# Nanobody design against a polymerase beta nucleotidyltransferase domain

A histidine, set in a helix beside methionine, lysine and isoleucine side chains, marked the site on this target, a polymerase beta nucleotidyltransferase domain-containing protein from Bacillota. Binding was never measured, and every structure and outcome here came from computational prediction.

Target sequence: MCNVDNREQLLLMVKKIVTHAFAGQPVRIYLFGSWARGEERPSSDIDIAIDHNGCVARSVFANAREMLDEAPVPYRVDLVDLTTATPELVAKVRDEGILWQD

Starting nanobody: QVQLQESGGGLVQAGGSLRLSCAASGRSVFIYDEGWFRQAPGKEREFVAAINELDDSTKYVDSVKGRFTISRDNSKNTVYLEMNSLKPEDTAVYYCGAIVSYGARPDSESAYKYWGQGTQVTVSS

Modelled complex:
């Protein structure tokens, strides 16, 4: 078996990769969207939000995306930088997001 | 790139204990497994123990089961090998290694892409 196909194992892998990629950075990390609500479909992206005060370098995001691209995850993982998001999206993440890292 | 640094080796009497550490730095790749191998003079490098990052499962060579314990502290990016009831035949250079490919066999030396420089463990009778 080349890919992780159990929901709990899949989310755990994504969580560990994202947490590792932002280790030592002043960020909060949330799962949001359909996967947070338990409403995911086979085509649903895994939506991850990164909340920070603008101190995280673009290279950290690029490295995180590369790690996620190489992971044995059969879903697209969408890594969203909340510093460039609309206030409505930020509020949505804070209302429905599942905190992975404080 | 991953850099691995072992520490904690030394001279100990038979029956004694040592704790080896393997600190990982360089955050460009995700590590799926970390393992310990050892090499005595004139012998092939042999598998000792490994721990999986995702599910914390462990694997040991039979000769160390019940005596050695591998563990991980994620806050320090460090893997430990606690060695108890040491015997003269445990004398070797101990190397830590990292697997960066999902699903590779942790007891296969060729699965490990990154290695530390090694730390000497000497067990006197």
């Amino acid at each position: 078996m080349c890919n992780v196909d159990n929901r709990e194992q899949l989310l755990l892998m994504v969580k560990k990769i994202v947490t590792h990629a932002f280790a030592g950075q002043p960020v909060r990390i949330y799962l949001f969207g359909s996967w947070a609500r338990g409403e995911e479909r086979p085509s649903s992206d895994i939506d991850i939000a990164i909340d920070h005060n603008g101190c995280v370098a673009r290279s950290v995001f690029a490295n995180a995306r590369e790690m996620l691209d190489e992971a044995p995850v059969p879903y697209r993982v969408d890594l969203v930088d909340l510093t460039t998001a609309t206030p409505e999206l930020v509020a949505k993440v804070r209302d429905e997001g599942i905190l992975w890292q404080d | 790139q991953v850099q691995l640094q072992e520490s904690g080796g030394g001279l100990v009497q038979a029956g004694g204990s040592l704790r080896l550490s393997c600190a990982a730095s360089g955050r460009s790749v995700f590590i799926y497994d970390e393992g310990w191998f050892r090499q005595a003079p004139g012998k092939e490098r042999e598998f000792v123990a490994a721990i999986n990052e995702l599910d914390d499962s462990t694997k040991y060579v039979d000769s160390v089961k019940g005596r050695f314990t591998i563990s991980r502290d994620n806050s320090k990016n460090t893997v430990y090998l606690e060695m108890n009831s040491l015997k003269p035949e445990d004398t070797a250079v101990y190397y830590c290694g990292a697997i960066v490919s999902y699903g590779a066999r942790p007891d296969s030396e060729s699965a490990y892409k990154y290695w530390g420089q090694g730390t000497q463990v000497t067990v006197s009778s």

Numbering ran sequentially along each chain, without an antibody scheme. Each round mutated the incumbent, the best nanobody so far. At the start, its CDR1 lay against the target's Lys16, Ile17, His20 and Asn63, its CDR2 met Met13 and Lys16, and its CDR3 reached a patch around Pro72.

## Round 1

Predicted affinity after mutating serine 28 to threonine (CDR1) and leucine 54 to tyrosine (CDR2) was severely compromised. Ser28 had grazed the target's Asn63 and Met67, while Leu54 had rested on Met13. The variant had no reliable pose. Tyrosine may have been too bulky, though the two effects could not be separated.

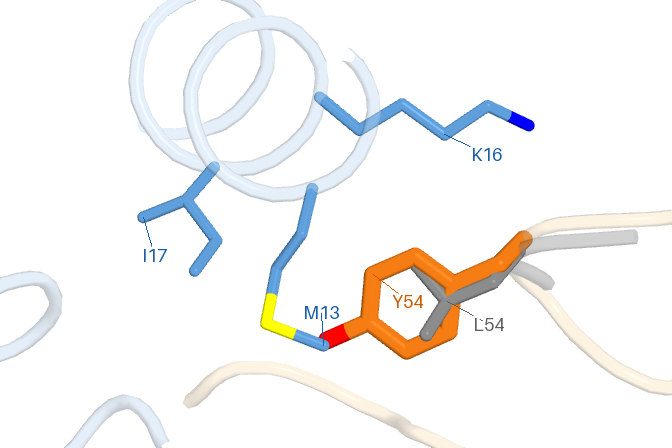
Leucine 54 to tyrosine, overlaid on the earlier pose near target Met13, Lys16 and Ile17, with the old side chain gray, the new one orange and the target blue. Dashes in these pictures mark polar contacts in a single prediction; the text goes by what most predictions agree on, which may be fewer bonds.

## Round 2

The prediction was that tyrosine 102 to alanine, in CDR3, weakened binding. The ring had covered the target's Cys2, Val4, Met13 and Pro72. A methyl group presumably could not span that nonpolar patch, and the placement became uncertain.

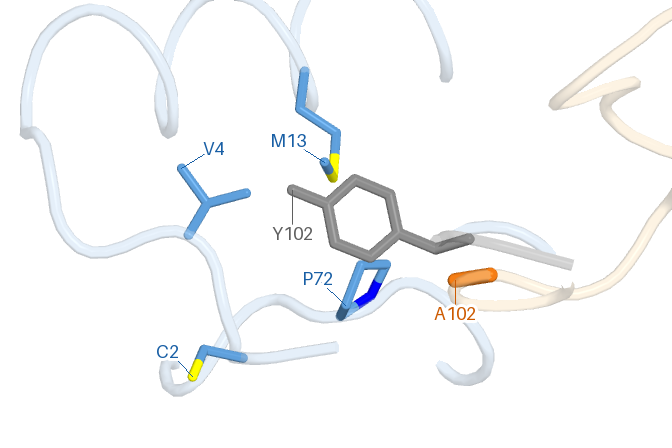
Tyrosine 102 to alanine near target Cys2, Val4, Met13 and Pro72.

## Round 3

With arginine 27 to histidine, tyrosine 32 to tryptophan, glutamate 53 to glutamine and leucine 54 to isoleucine in place, the binder was predicted to outbind the incumbent, and replaced it.

In CDR1, Trp32 packed against the target's Met13, Ile17, Ala71 and Pro72, which tyrosine had only skimmed. His27 merely brushed target His20, losing arginine's backbone hydrogen bond to Asn63. In CDR2, Gln53 kept a backbone hydrogen bond to target Lys16, and Ile54 added packing and a backbone bond there while retaining Met13. Tyr102 lost target Val4 and Met13. The added nonpolar burial plausibly outweighed these losses.

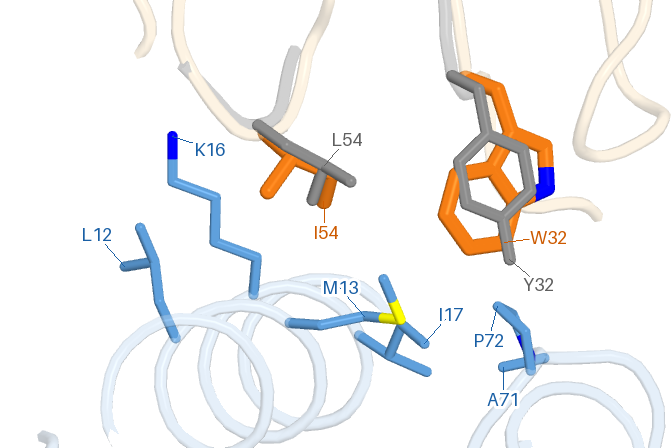
Tyrosine 32 to tryptophan and leucine 54 to isoleucine near target Met13, Lys16, Ile17 and Pro72.

## Round 4

If tryptophan 32 to phenylalanine, glutamine 53 to glutamate, isoleucine 54 to leucine and arginine 105 to glutamate were made, the binder was expected to bind far worse. No dependable pose emerged. Arg105 in CDR3 had made no lasting contact, so disturbed packing around target Met13 and Lys16 was a likelier, though unproven, cause.

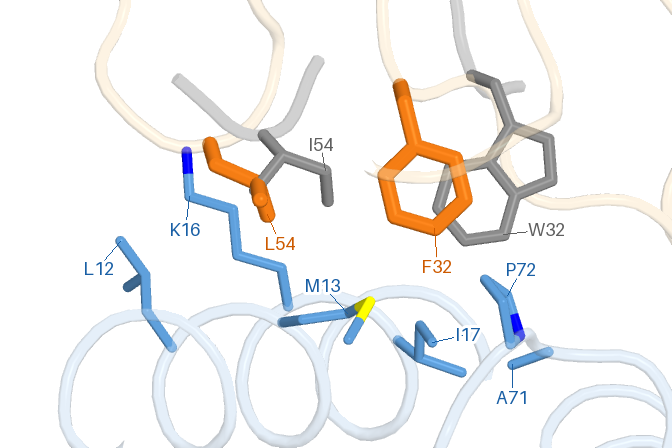
Tryptophan 32 to phenylalanine and isoleucine 54 to leucine near target Met13, Lys16 and Ile17.

## Round 5

The binder was modified by histidine 27 to glutamine, phenylalanine 30 to alanine, tryptophan 32 to isoleucine and tyrosine 102 to phenylalanine, and its predicted affinity fell sharply. Phe30 in CDR1 had lain across the target's Lys16, Ile17 and His20. Removing it together with Trp32 probably stripped away too much nonpolar surface, and the complex could not be modelled with confidence.

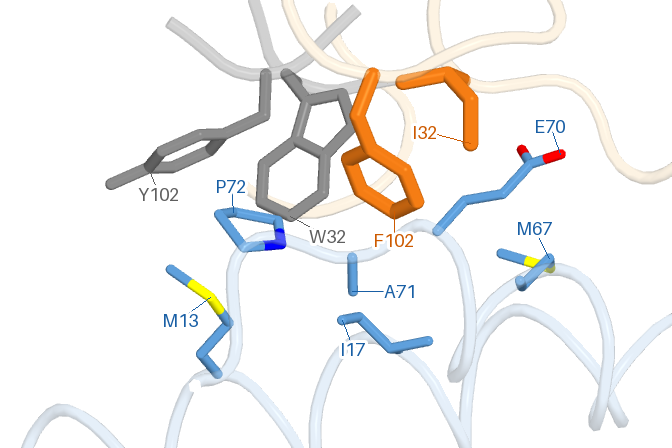
Tyrosine 102 to phenylalanine and tryptophan 32 to isoleucine near target Met13, Ile17 and Pro72.

## Round 6

Predicted affinity for isoleucine 54 to proline was badly compromised, with no settled pose. Proline restricts the backbone and reaches less far, so it may have disrupted both the packing on target Met13 and the backbone bond to Lys16.

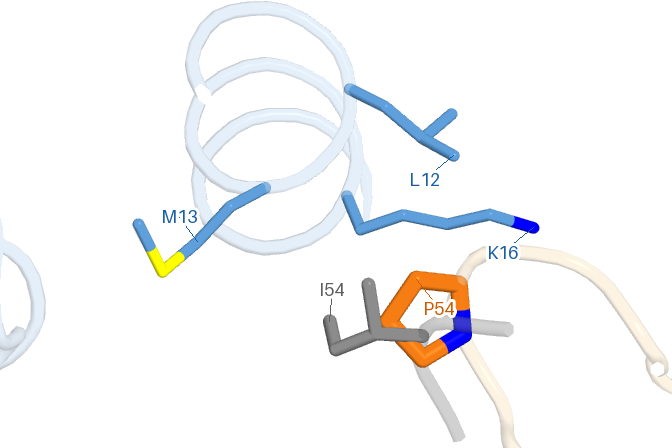
Isoleucine 54 to proline near target Leu12, Met13 and Lys16.

## Round 7

Isoleucine 54 to leucine was predicted to weaken binding. Leucine kept target Met13 but lost both the packing and the backbone bond with Lys16, and Tyr102 regaining Met13 did not compensate. The two side chains are isomers, which suggested that isoleucine's branch close to the backbone fitted this helix better.

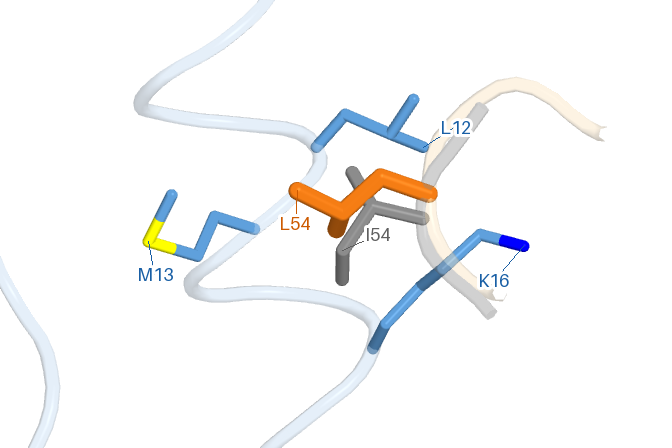
Isoleucine 54 to leucine near target Leu12, Met13 and Lys16.

## Round 8

With phenylalanine 30 to tyrosine and tyrosine 102 to leucine in place, the modelled binder fell far short of the incumbent and had no clear placement. A hydroxyl may have been unwelcome beside target Ile17, or leucine may have covered Pro72 less well than a ring.

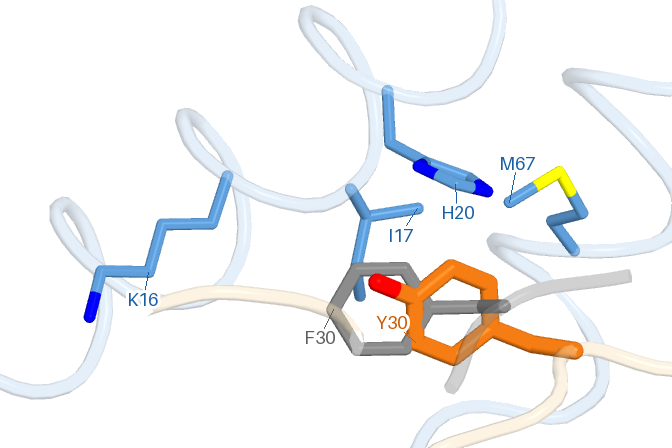
Phenylalanine 30 to tyrosine near target Lys16, Ile17, His20 and Met67.

## Round 9

Given phenylalanine 30 to isoleucine, the binder was expected to bind much worse. This mutation alone left the pose unresolved. Hydrophobicity apparently did not suffice, and the target's Lys16, Ile17 and His20 seemed to need the reach and flat face of the ring.

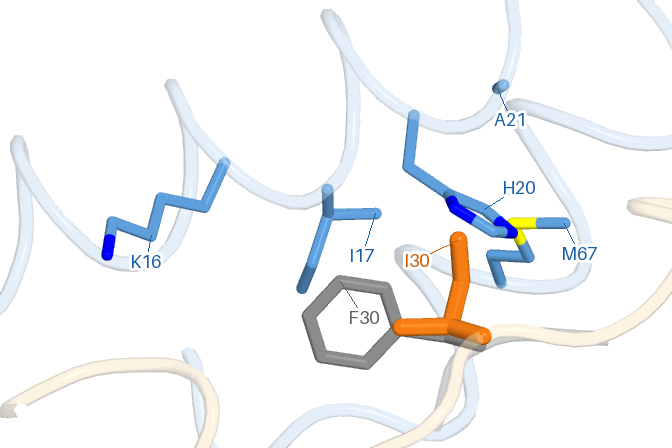
Phenylalanine 30 to isoleucine, overlaid on the earlier pose near target Lys16, Ile17 and His20.

## Round 10

Valine 29 to isoleucine and isoleucine 54 to arginine were introduced, and computed affinity dropped steeply. Val29 in CDR1 had made a backbone hydrogen bond to target His20. Arginine would have brought positive charge close to target Lys16, one possible reason that no convincing pose remained.

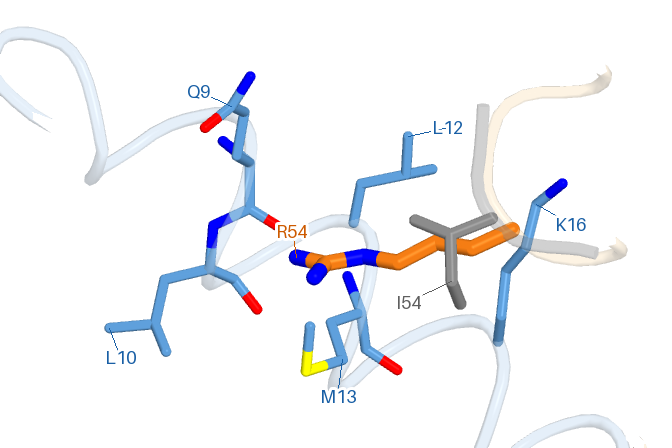
Isoleucine 54 to arginine, overlaid on the earlier pose near target Leu12, Met13 and Lys16.

## Round 11

Predicted affinity for histidine 27 to arginine, valine 29 to alanine, phenylalanine 30 to tyrosine and isoleucine 54 to leucine was heavily compromised. The pose was unreliable. Leu54 had already been unfavorable alone, and three mutations around target His20 probably added to the cost.

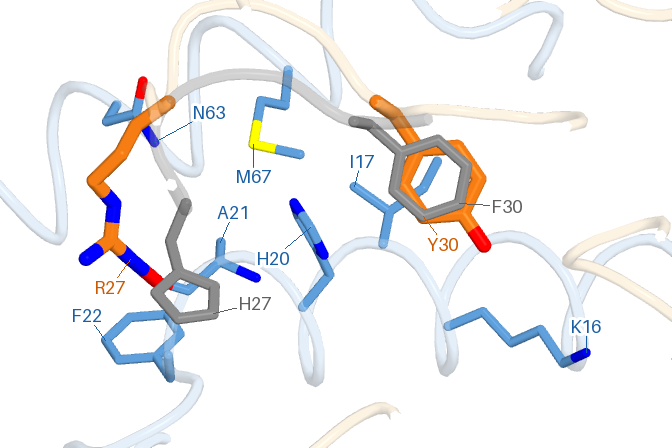
Phenylalanine 30 to tyrosine and histidine 27 to arginine near target Ile17, His20 and Asn63.

## Round 12

The prediction was that isoleucine 31 to proline, in CDR1, strengthened binding, and this variant became the incumbent. Isoleucine had made no persistent contact, whereas proline sat against target His20. The binder's His27 also gained a backbone hydrogen bond to target Asn63. Proline may have stiffened the loop in a shape that suited the site.

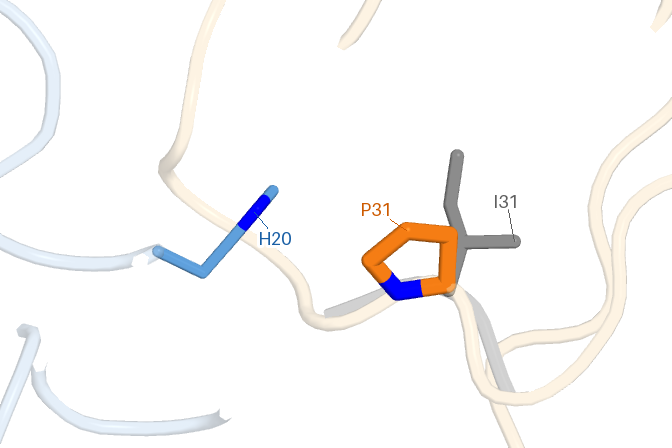
Isoleucine 31 to proline beside target His20.

## Round 13

With phenylalanine 30 to leucine and aspartate 56 to tyrosine in place, the binder was predicted to underperform the incumbent by a wide margin. Leucine removed the ring from target His20, while tyrosine removed a CDR2 negative charge that had just reached Lys16. Either could explain the lack of a trustworthy pose.

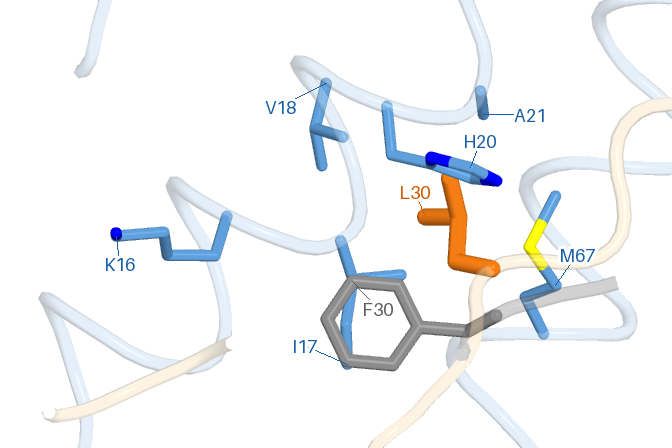
Phenylalanine 30 to leucine, overlaid on the earlier pose near target Lys16, Ile17 and His20.

## Round 14

If serine 28 to glycine and tryptophan 32 to tyrosine were made, the binder was expected to bind better, and both were carried forward. Gly28 kept serine's backbone hydrogen bond to target Asn63, while Tyr32 retained only Met13 of tryptophan's partners.

Elsewhere, Gln53 gained packing and a hydrogen bond with target His20, and Asp56 formed a salt bridge with Lys16. His27 lost target Ala23 and Asn63, and Val29 lost its bond to His20. The smaller residues may have let the binder resettle toward CDR2, though neither was tested alone.

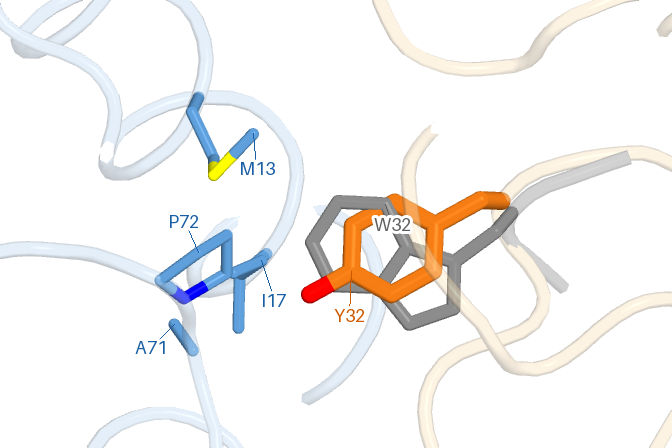
Tryptophan 32 to tyrosine near target Met13, Ile17, Ala71 and Pro72.

## Round 15

The binder received glycine 28 to glutamine, tyrosine 32 to isoleucine, aspartate 56 to asparagine and glycine 103 to leucine, and its modelled affinity fell greatly. Its position became indeterminate. Neutral asparagine could not keep the salt bridge to target Lys16, and the ring on Met13 was gone. Gly103 in CDR3 had no regular contact, but replacing two glycines may also have strained the loops.

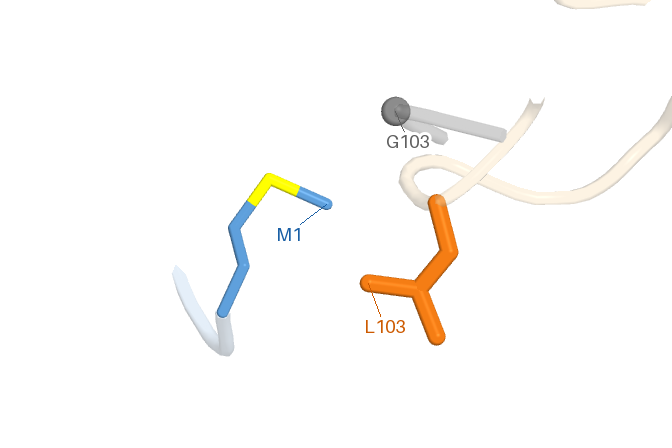
Glycine 103 to leucine, overlaid on the earlier pose near target Met1.

## Round 16

Predicted affinity for isoleucine 54 to tyrosine was severely compromised, and no firm pose was found. Ile54 had by then nestled among the target's Leu12, Met13 and Lys16. A large ring probably could not fit there, consistent with round 1.

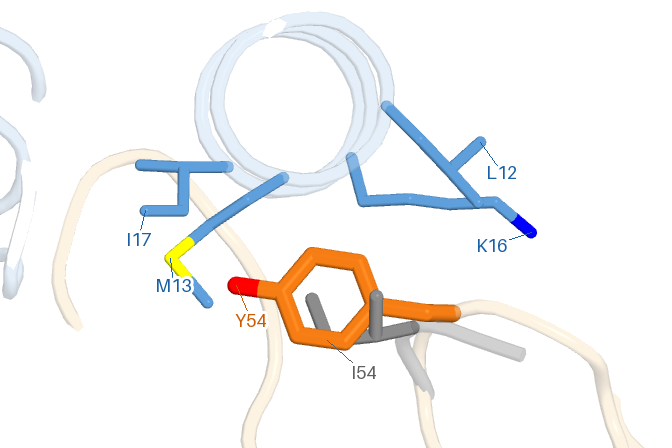
Isoleucine 54 to tyrosine, overlaid on the earlier pose near target Leu12, Met13 and Lys16.

## Round 17

Glycine 28 to glutamate was predicted to weaken binding greatly. Glutamate lost the backbone bond to target Asn63 and only grazed that residue and Met67. His27 and Val29 recovered their backbone bonds, but Tyr32 left target Met13 and Gln53 left His20. The long, charged side chain seemed to undo much of the arrangement from round 14.

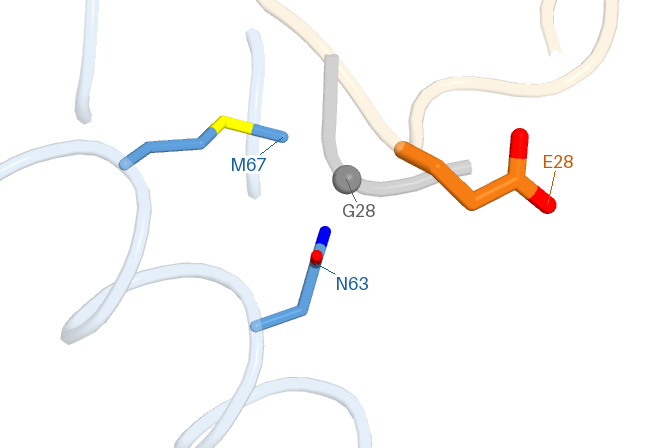
Glycine 28 to glutamate near target Asn63 and Met67, with the old binder overlaid on the new pose.

## Round 18

With proline 31 to alanine and isoleucine 54 to leucine in place, the binder was predicted to trail the incumbent badly and lacked a credible pose. Each mutation removed a previously favored residue, so losses at target His20 and Lys16 may have compounded.

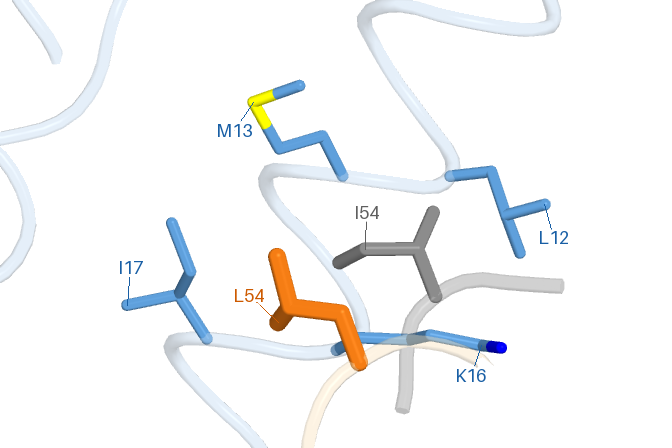
Isoleucine 54 to leucine near target Leu12, Met13, Lys16 and Ile17.

## The resulting design

The best design came from round 14 and was predicted to bind far better than the start, with a confidently modelled interface. It differed by His27, Gly28, Pro31, Gln53 and Ile54.

Final nanobody: QVQLQESGGGLVQAGGSLRLSCAASGHGVFPYDEGWFRQAPGKEREFVAAINQIDDSTKYVDSVKGRFTISRDNSKNTVYLEMNSLKPEDTAVYYCGAIVSYGARPDSESAYKYWGQGTQVTVSS

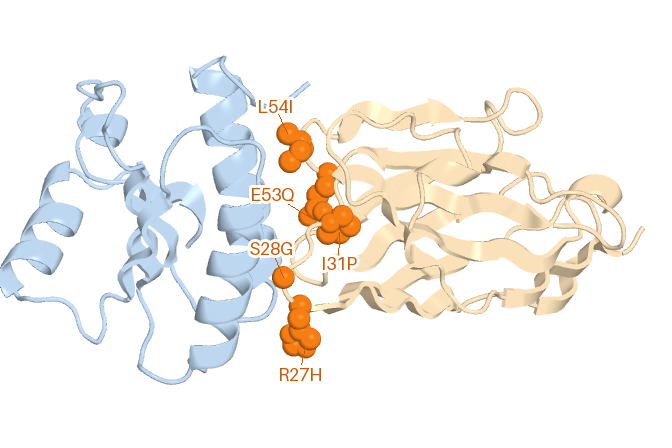
The final complex, with the target pale blue, the binder pale orange and side chains that differ from the start as orange spheres.

## What the target wanted

The predictions favored a binder wrapped closely around the target helix from Leu12 to His20. They preferred phenylalanine at 30, lying across target Lys16, Ile17 and His20, with proline at 31 beside His20. At 54 they favored isoleucine against target Leu12, Met13 and Lys16. Tyr32 met target Met13, and Tyr102 covered Val4, Met13 and Pro72.

Polar contacts completed the favored interface. Gly28 made a backbone bond to target Asn63, Gln53 bonded to His20, and Asp56 paired with Lys16. In the framework, Asn77 also bonded to and packed against target His20, while Ser75 made a backbone bond with Gly24.

The single mutations argued against leucine, proline or tyrosine at 54, isoleucine at 30, alanine at 102 and glutamate at 28. Combined mutations suggested, less firmly, avoiding any other replacement of Phe30, positive charge at 54 and loss of the negative charge at 56.